# Tuning a nanobody against an Actinomycetes response regulatory domain

A histidine sits where a helix gives way to a loop on the target, a response regulatory domain-containing protein from Actinomycetes. With a neighbouring loop and a patch of strand, it formed the site for the nanobody followed here. All structures and outcomes below come from computation, and no affinity was measured.

Target sequence: MTNVLVLGRERHLVDASIAIITENGFQAIGVTRDEEAFALLDTGQFAAVLVGSGVEFASRPPVKRHAAPHGTVVLEARRVPMQTVQEHVRDEIVPQLRQL

Starting nanobody: EVQLVESGGGLVQAGGSLRLSCAASGFTVSDNVVGWYRQAPGKQRVVVASINDRGIIVYANSVKGRFTISRDNAKNTVYLQMNSLKPEDTAVYYCARTRFFGGKLYTSWGQGTQVTVSS

In silico complex, binder last:
Amino acid sequence: MTNVLVLGRERHLVDASIAIITENGFQAIGVTRDEEAFALLDTGQFAAVLVGSGVEFASRPPVKRHAAPHGTVVLEARRVPMQTVQEHVRDEIVPQLRQL
Amino acid sequence: EVQLVESGGGLVQAGGSLRLSCAASGFTVSDNVVGWYRQAPGKQRVVVASINDRGIIVYANSVKGRFTISRDNAKNTVYLQMNSLKPEDTAVYYCARTRFFGGKLYTSWGQGTQVTVSS
Repeated sequence: MTNVLVLGRERHLVDASIAIITENGFQAIGVTRDEEAFALLDTGQFAAVLVGSGVEFASRPPVKRHAAPHGTVVLEARRVPMQTVQEHVRDEIVPQLRQL
Repeated sequence: EVQLVESGGGLVQAGGSLRLSCAASGFTVSDNVVGWYRQAPGKQRVVVASINDRGIIVYANSVKGRFTISRDNAKNTVYLQMNSLKPEDTAVYYCARTRFFGGKLYTSWGQGTQVTVSS
């Protein structure tokens, strides 16, 4: 089972991302705080972590450090002016999850 | 029914070796995150080593280079080879399976096996 962790700063966007990911047959959990994400990554349960575009640059190296020992792929969302969060996740993130 | 049964613990002198076994039933070890944990008297249970469903192994820093986790998928068994044992390694060792399901993490524990390292 492919498990996905979503880390973002705005709960609404995290929840929207989870909805699309789960609609496409994956299991997902979302958090808004780095410490929560680190604890979950350290379990080795996640094939991927989706890092929302609002997550600060300073937070990204620690996420990668916690993901790397477990082979967790880090996917970094981008803000695209003509896309909603739902469109971005569906069109660009879900295809990458399917390749895992 | 998920079961994990540890064996191989005992009393050993410092510098010695032990091999722990965790026989699993009710799930396939290679499809799960399975790990060894230990709990010293008066302390919290902490991870020692784990192997995930993608085959990635992680060790606690305190045991790197001395302990080796492995699995035998045909026997559905996970092992912990413990070399160069120190008195600080004295603890009850638990095998556990952690599963993410329905948005939650679930852990199934074995009964534990005592390892005592004398100086």

Residues are numbered sequentially along each chain, not by an antibody scheme. In the starting model, the nanobody's CDR2 gathered around that histidine, H70. Binder N52 and R54 hydrogen-bonded to its backbone, while I56 and V58 rested against it. From CDR3, F100 lay across the target's strand residues and reached the loop carrying Q45 and F46. Binder V33, T98 and L105 also met target Q45.

Each design was made from the current lead, the best design up to that point, and compared with it.

## V58T/F101W

The double mutation V58T/F101W outperformed the starting nanobody in silico and became the current lead. In CDR2, V58 had touched target P69 and H70, whereas the similarly sized but more polar threonine touched only P69. In CDR3, F101 had grazed target Q27, and the tryptophan made no consistent contact. Binder T98 also stopped packing against target Q45. These contacts do not explain the gain, and this design alone could not assign it to either mutation.

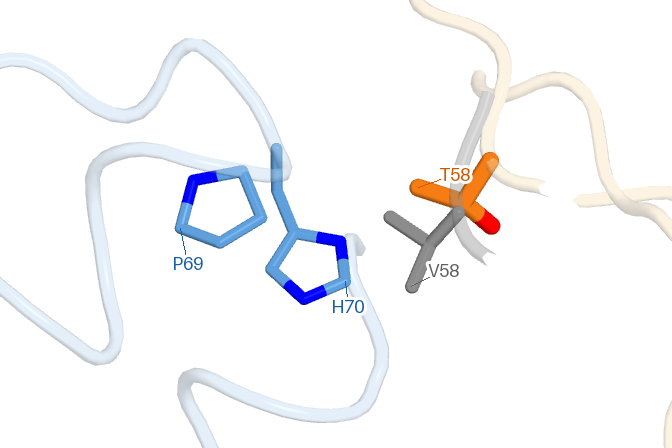
V58T is shown near target P69 and H70, with the old side chain gray, the new one orange and target residues blue. Only one of the repeated predictions is pictured each time, with dashes for its possible hydrogen bonds; the discussion ignores those that don't recur across predictions.

## F100L

Predicted affinity increased greatly with F100L. In the current lead, this CDR3 phenylalanine had contacted target I29, Q45 and F46, with a backbone hydrogen bond to Q45. Leucine gave up Q45, kept I29 and F46, and added the strand residues N3, Q27 and A28. Nearby, binder T98 regained its packing against target Q45, and W101 settled against target Q27. A smaller, branched hydrophobic side chain may fit this patch better than a flat ring, letting its neighbours seat as well. F100L was carried forward.

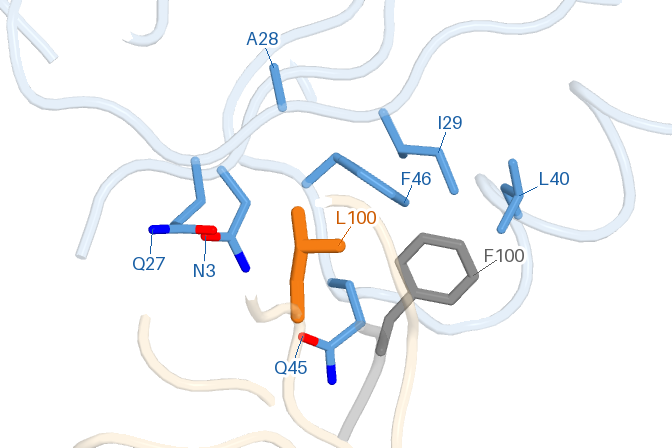
F100L is shown among target N3, Q27, A28, I29, L40, Q45 and F46.

## V33S

With V33S, the nanobody was far less likely to bind, by the model. This CDR1 valine had leaned against target Q45, and the serine variant could not be placed reliably on the target. Serine is smaller and more polar, so it probably removed a useful nonpolar surface beside the glutamine. Valine stayed.

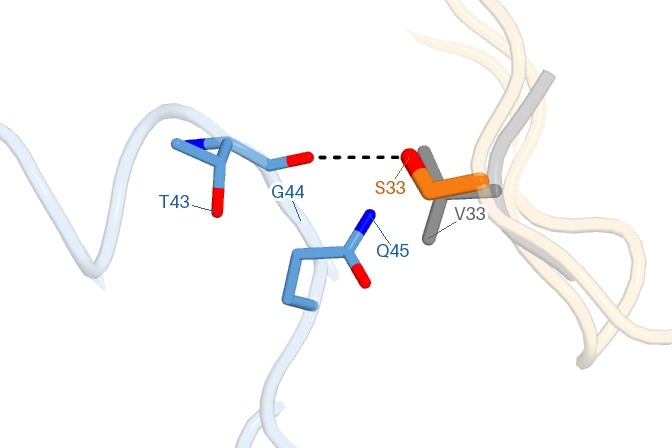
V33S is shown beside target T43, G44 and Q45.

## I56Y

The I56Y design was more likely to bind, by the model. Isoleucine at this CDR2 position had contacted only target H70, while tyrosine covered P69, H70 and G71. Aromatic rings often pack well against proline and histidine, and the broader side chain plausibly suited the end of this helix. The current lead now carried V58T/I56Y/F100L/F101W.

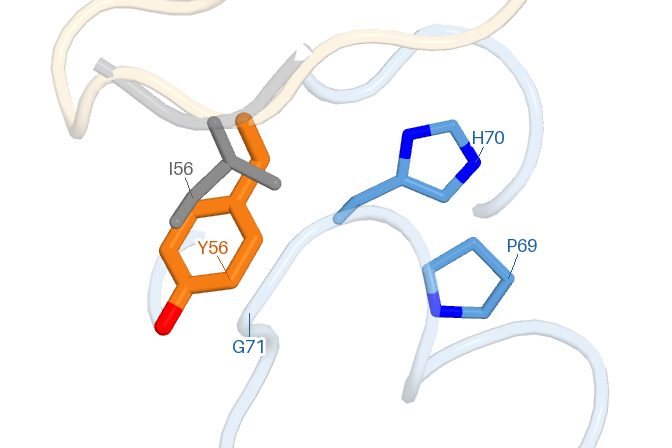
I56Y is shown with target P69, H70 and G71.

## N52E

N52E sharply decreased predicted affinity. In the current lead, this CDR2 asparagine hydrogen-bonded to the backbone of target G44 and H70, bridging two parts of the site. With glutamate, no convincing complex emerged. An asparagine amide can donate hydrogen bonds to backbone carbonyls, whereas the longer, negatively charged glutamate cannot, so the bridge was probably lost. The mutation was dropped.

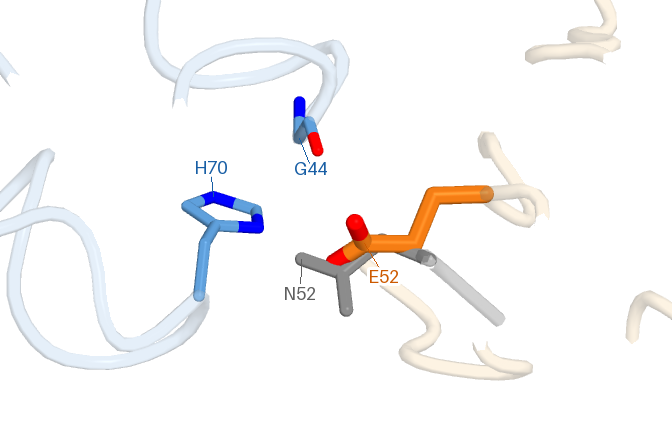
N52E is shown with target G44 and H70.

## R54G

The R54G design underperformed badly in silico. From CDR2, arginine had hydrogen-bonded to the backbone of target F46 and H70 and rested against A47, forming a second bridge between loop and helix. Glycine has no side chain to span that gap and also loosens the backbone. Either effect could explain why the variant's position on the target was uncertain. Arginine was retained.

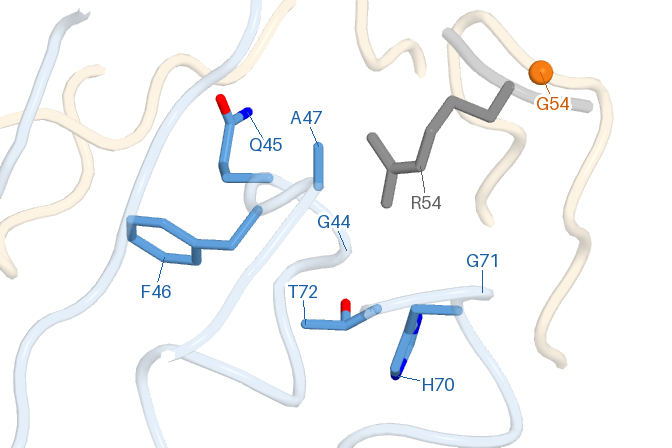
R54G is laid onto the earlier design's pose, near target F46, A47 and H70.

## L100R

After L100R, predicted affinity decreased steeply. Leucine had fitted against target N3, Q27, A28, I29 and F46, but the arginine variant had no dependable binding arrangement. Much of this patch is nonpolar, and burying a long, charged side chain there would likely be costly. The current lead kept L100.

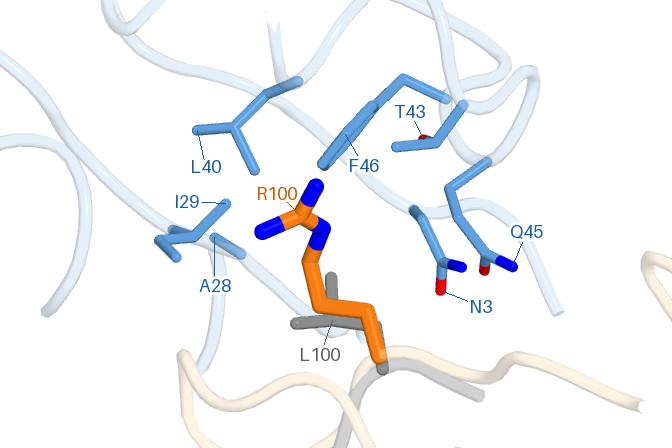
L100R is overlaid on the earlier pose, among target residues including N3, A28, I29 and F46.

## N52Y/G103V

Together, N52Y/G103V made binding much less likely, by the model, and neither mutation was kept. Binder N52 had bonded to the backbone of target G44 and H70, while G103 in CDR3 had only brushed target Q27, A28 and I29. The variant gave no trustworthy complex to inspect. Tyrosine may have been too bulky for the asparagine's place, or valine may have crowded the strand or strained CDR3, but their effects could not be separated.

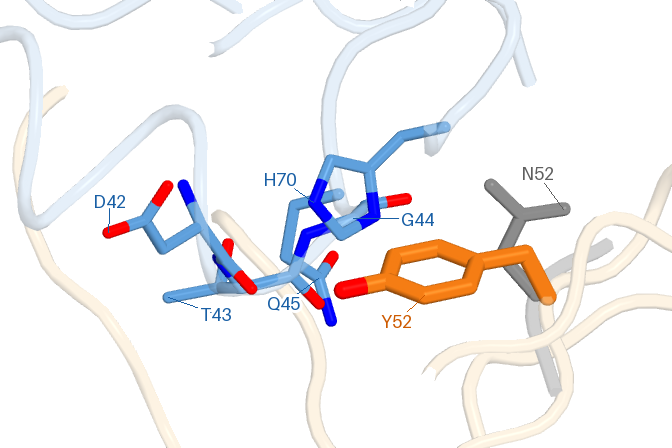
N52Y is overlaid on the earlier pose, beside target D42, T43, G44, Q45 and H70.

## R54K/L105A

R54K/L105A underperformed the current lead by a wide margin in silico and was set aside. Binder R54 had linked the backbone of target F46 and H70, and L105 in CDR3 had lain against target Q45. The model could not settle on a placement for the variant. Lysine keeps the positive charge but lacks arginine's broad array of hydrogen-bond donors, and alanine has little of leucine's reach, so either could have contributed.

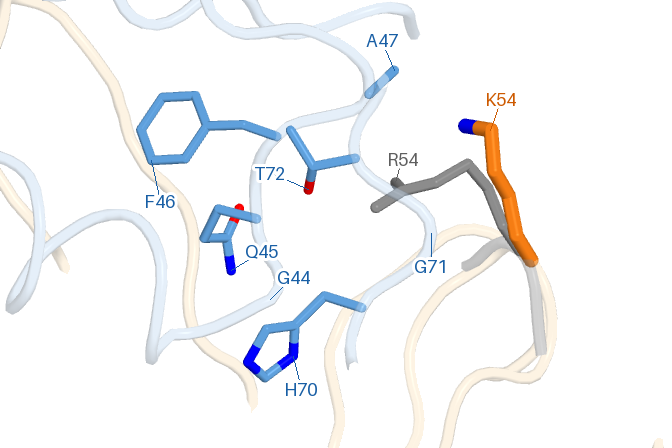
R54K is superimposed on the earlier pose, near target Q45, F46, A47 and H70.

## Y56P

A large decrease in predicted affinity followed Y56P. The tyrosine had covered target P69, H70 and G71, and with proline the complex was no longer well defined. Besides removing the aromatic ring, proline restricts the backbone and lacks an amide hydrogen, so it may have distorted the CDR2 loop that also presents N52 and R54. Tyrosine remained.

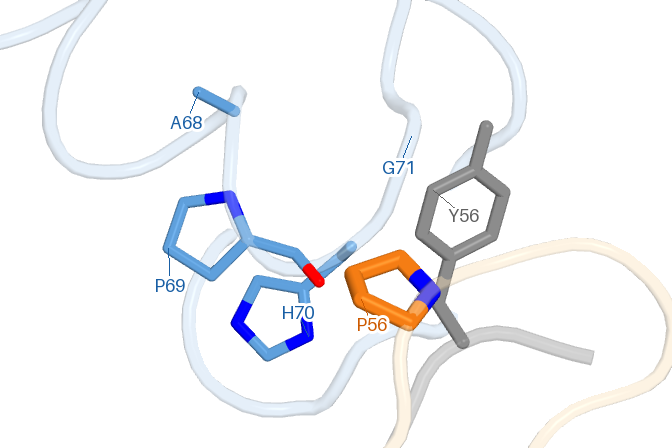
Y56P is laid onto the earlier pose, with target A68, P69, H70 and G71.

## Y56G

Y56G underperformed in silico. Glycine only skimmed target P69 and H70, where tyrosine had packed against both and G71. Binder R54 gained a hydrogen bond to the backbone of target G44, but this evidently did not compensate, and Y56 was kept. The loss was milder than with proline, consistent with one cost for removing the ring and another for constraining the loop.

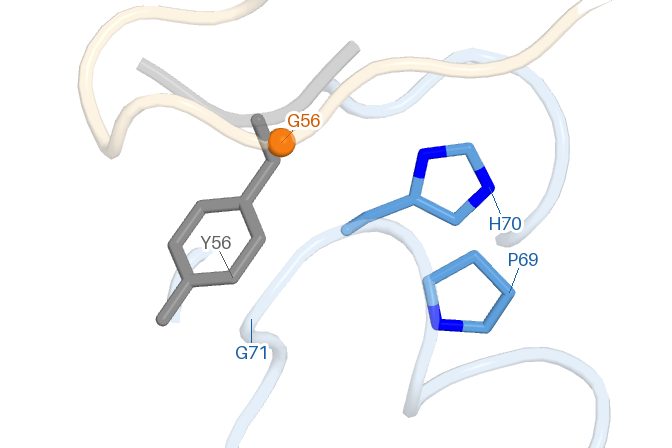
Y56G is shown next to target P69, H70 and G71.

## R54Y/L105Y

By the model, R54Y/L105Y was far less likely to bind. It replaced both the arginine that bonded to target F46 and H70 and the leucine beside target Q45, and no reliable complex was predicted. Tyrosine's single hydroxyl is probably a poor substitute for a guanidinium group, and a ring at position 105 may have been too large. Neither mutation could be singled out, and both were discarded.

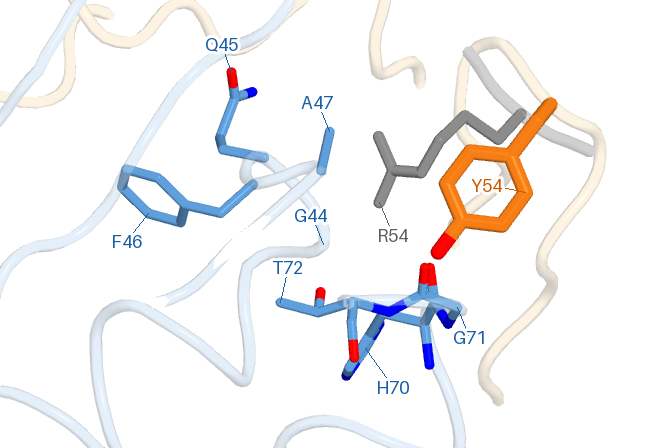
R54Y is superimposed on the earlier pose, near target F46, A47, H70 and G71.

## R54M/L100D

Predicted affinity decreased heavily with R54M/L100D, leaving the current lead unchanged. The variant had no clear docking position, so any explanation rests on the old contacts. Methionine is long but cannot donate arginine's hydrogen bonds to target F46 and H70. Aspartate would bring a negative charge to the spot where leucine met target A28, I29 and F46. Either might have been enough, since other single mutations at both positions had been very costly.

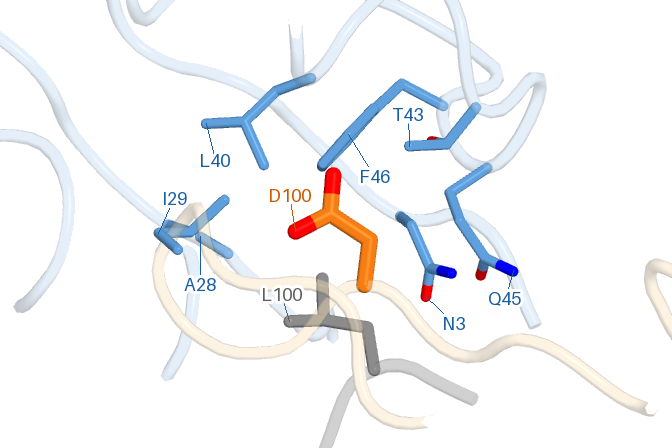
L100D is overlaid on the earlier pose, among target residues including N3, A28, I29 and F46.

## W101H

W101H left predicted affinity about the same. The CDR3 tryptophan had rested against target Q27, and the smaller histidine made only glancing contact with it. That packing therefore seemed to contribute little. With no clear gain, the current lead kept W101.

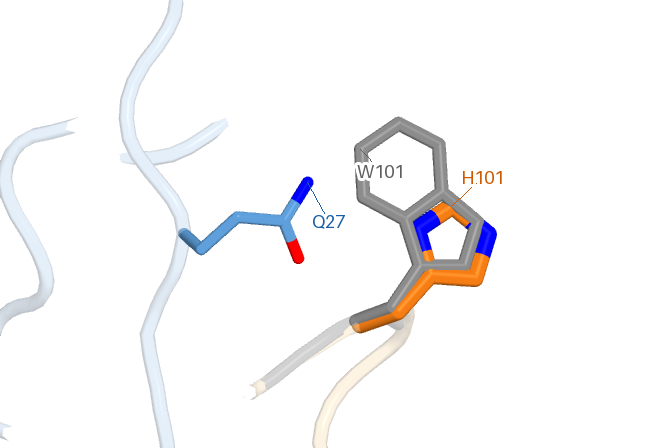
W101H is shown beside target Q27.

## W101F

Restoring the original residue with W101F gave a design that performed on a par with the current lead in silico. Like histidine, phenylalanine scarcely reached target Q27, and tryptophan again stayed. This tolerance hints that V58T accounted for the gain from V58T/F101W, although the surrounding sequence had changed since then.

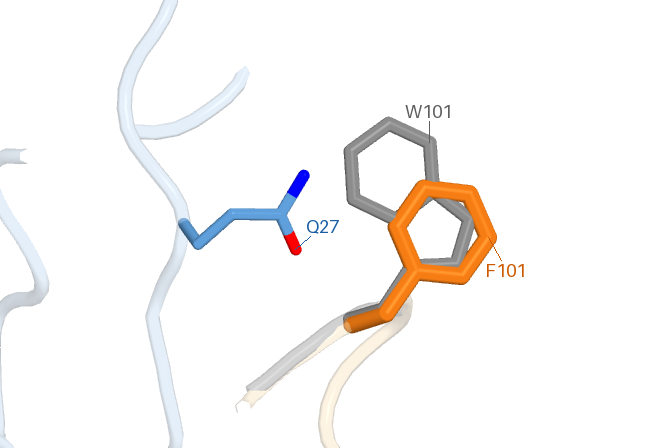
W101F is shown beside target Q27.

## R54K

On its own, R54K decreased predicted affinity and was not adopted. Lysine preserved the contact with target A47 but lost the hydrogen bonds to the backbone of F46 and H70. Positive charge alone was apparently insufficient without arginine's reach and donor geometry. The loss was smaller than for R54K/L105A, suggesting that L105A had added damage of its own in that pair.

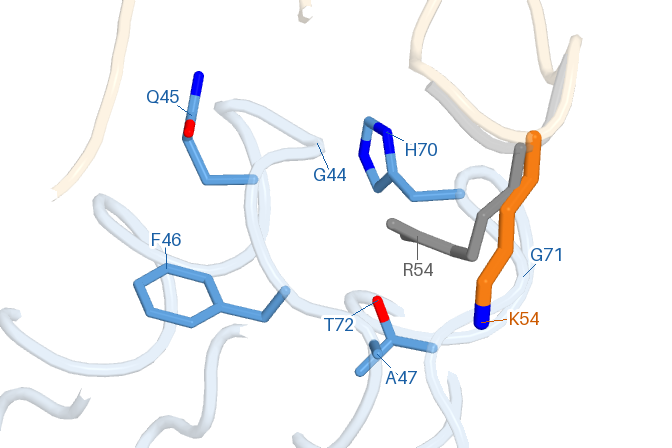
R54K is shown near target G44, Q45, F46, A47 and H70.

## The final design

The best design overall carried I56Y/V58T/F100L/F101W. It far outperformed the starting nanobody in silico, and its interface was predicted with confidence.

Final nanobody: EVQLVESGGGLVQAGGSLRLSCAASGFTVSDNVVGWYRQAPGKQRVVVASINDRGYITYANSVKGRFTISRDNAKNTVYLQMNSLKPEDTAVYYCARTRLWGGKLYTSWGQGTQVTVSS

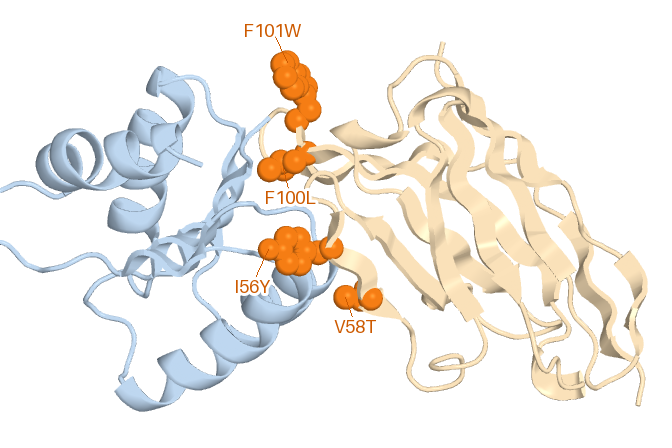
The whole final complex is shown with the target pale blue, the binder pale orange and the side chains that differ from the start as orange spheres.

## What this target wants from a binder

The predictions favored a medium-sized hydrophobic side chain at binder position 100, facing target N3, Q27, A28, I29 and F46. Leucine did much better there than phenylalanine or arginine. At position 56, they favored an aromatic ring spread over target P69, H70 and G71.

Between these patches, the models favored hydrogen bonds to the target's backbone, from binder N52 to G44 and H70 and from binder R54 to F46 and H70. Around target Q45, they favored keeping the binder's nonpolar V33 and, on less direct evidence, L105. Threonine at position 58 may have helped, while position 101 accepted tryptophan, histidine and phenylalanine about equally.

The predictions argued against charge at position 100, glutamate at 52, serine at 33, and proline or glycine at 56. They also disfavored every design that replaced R54, even with a residue as similar as lysine.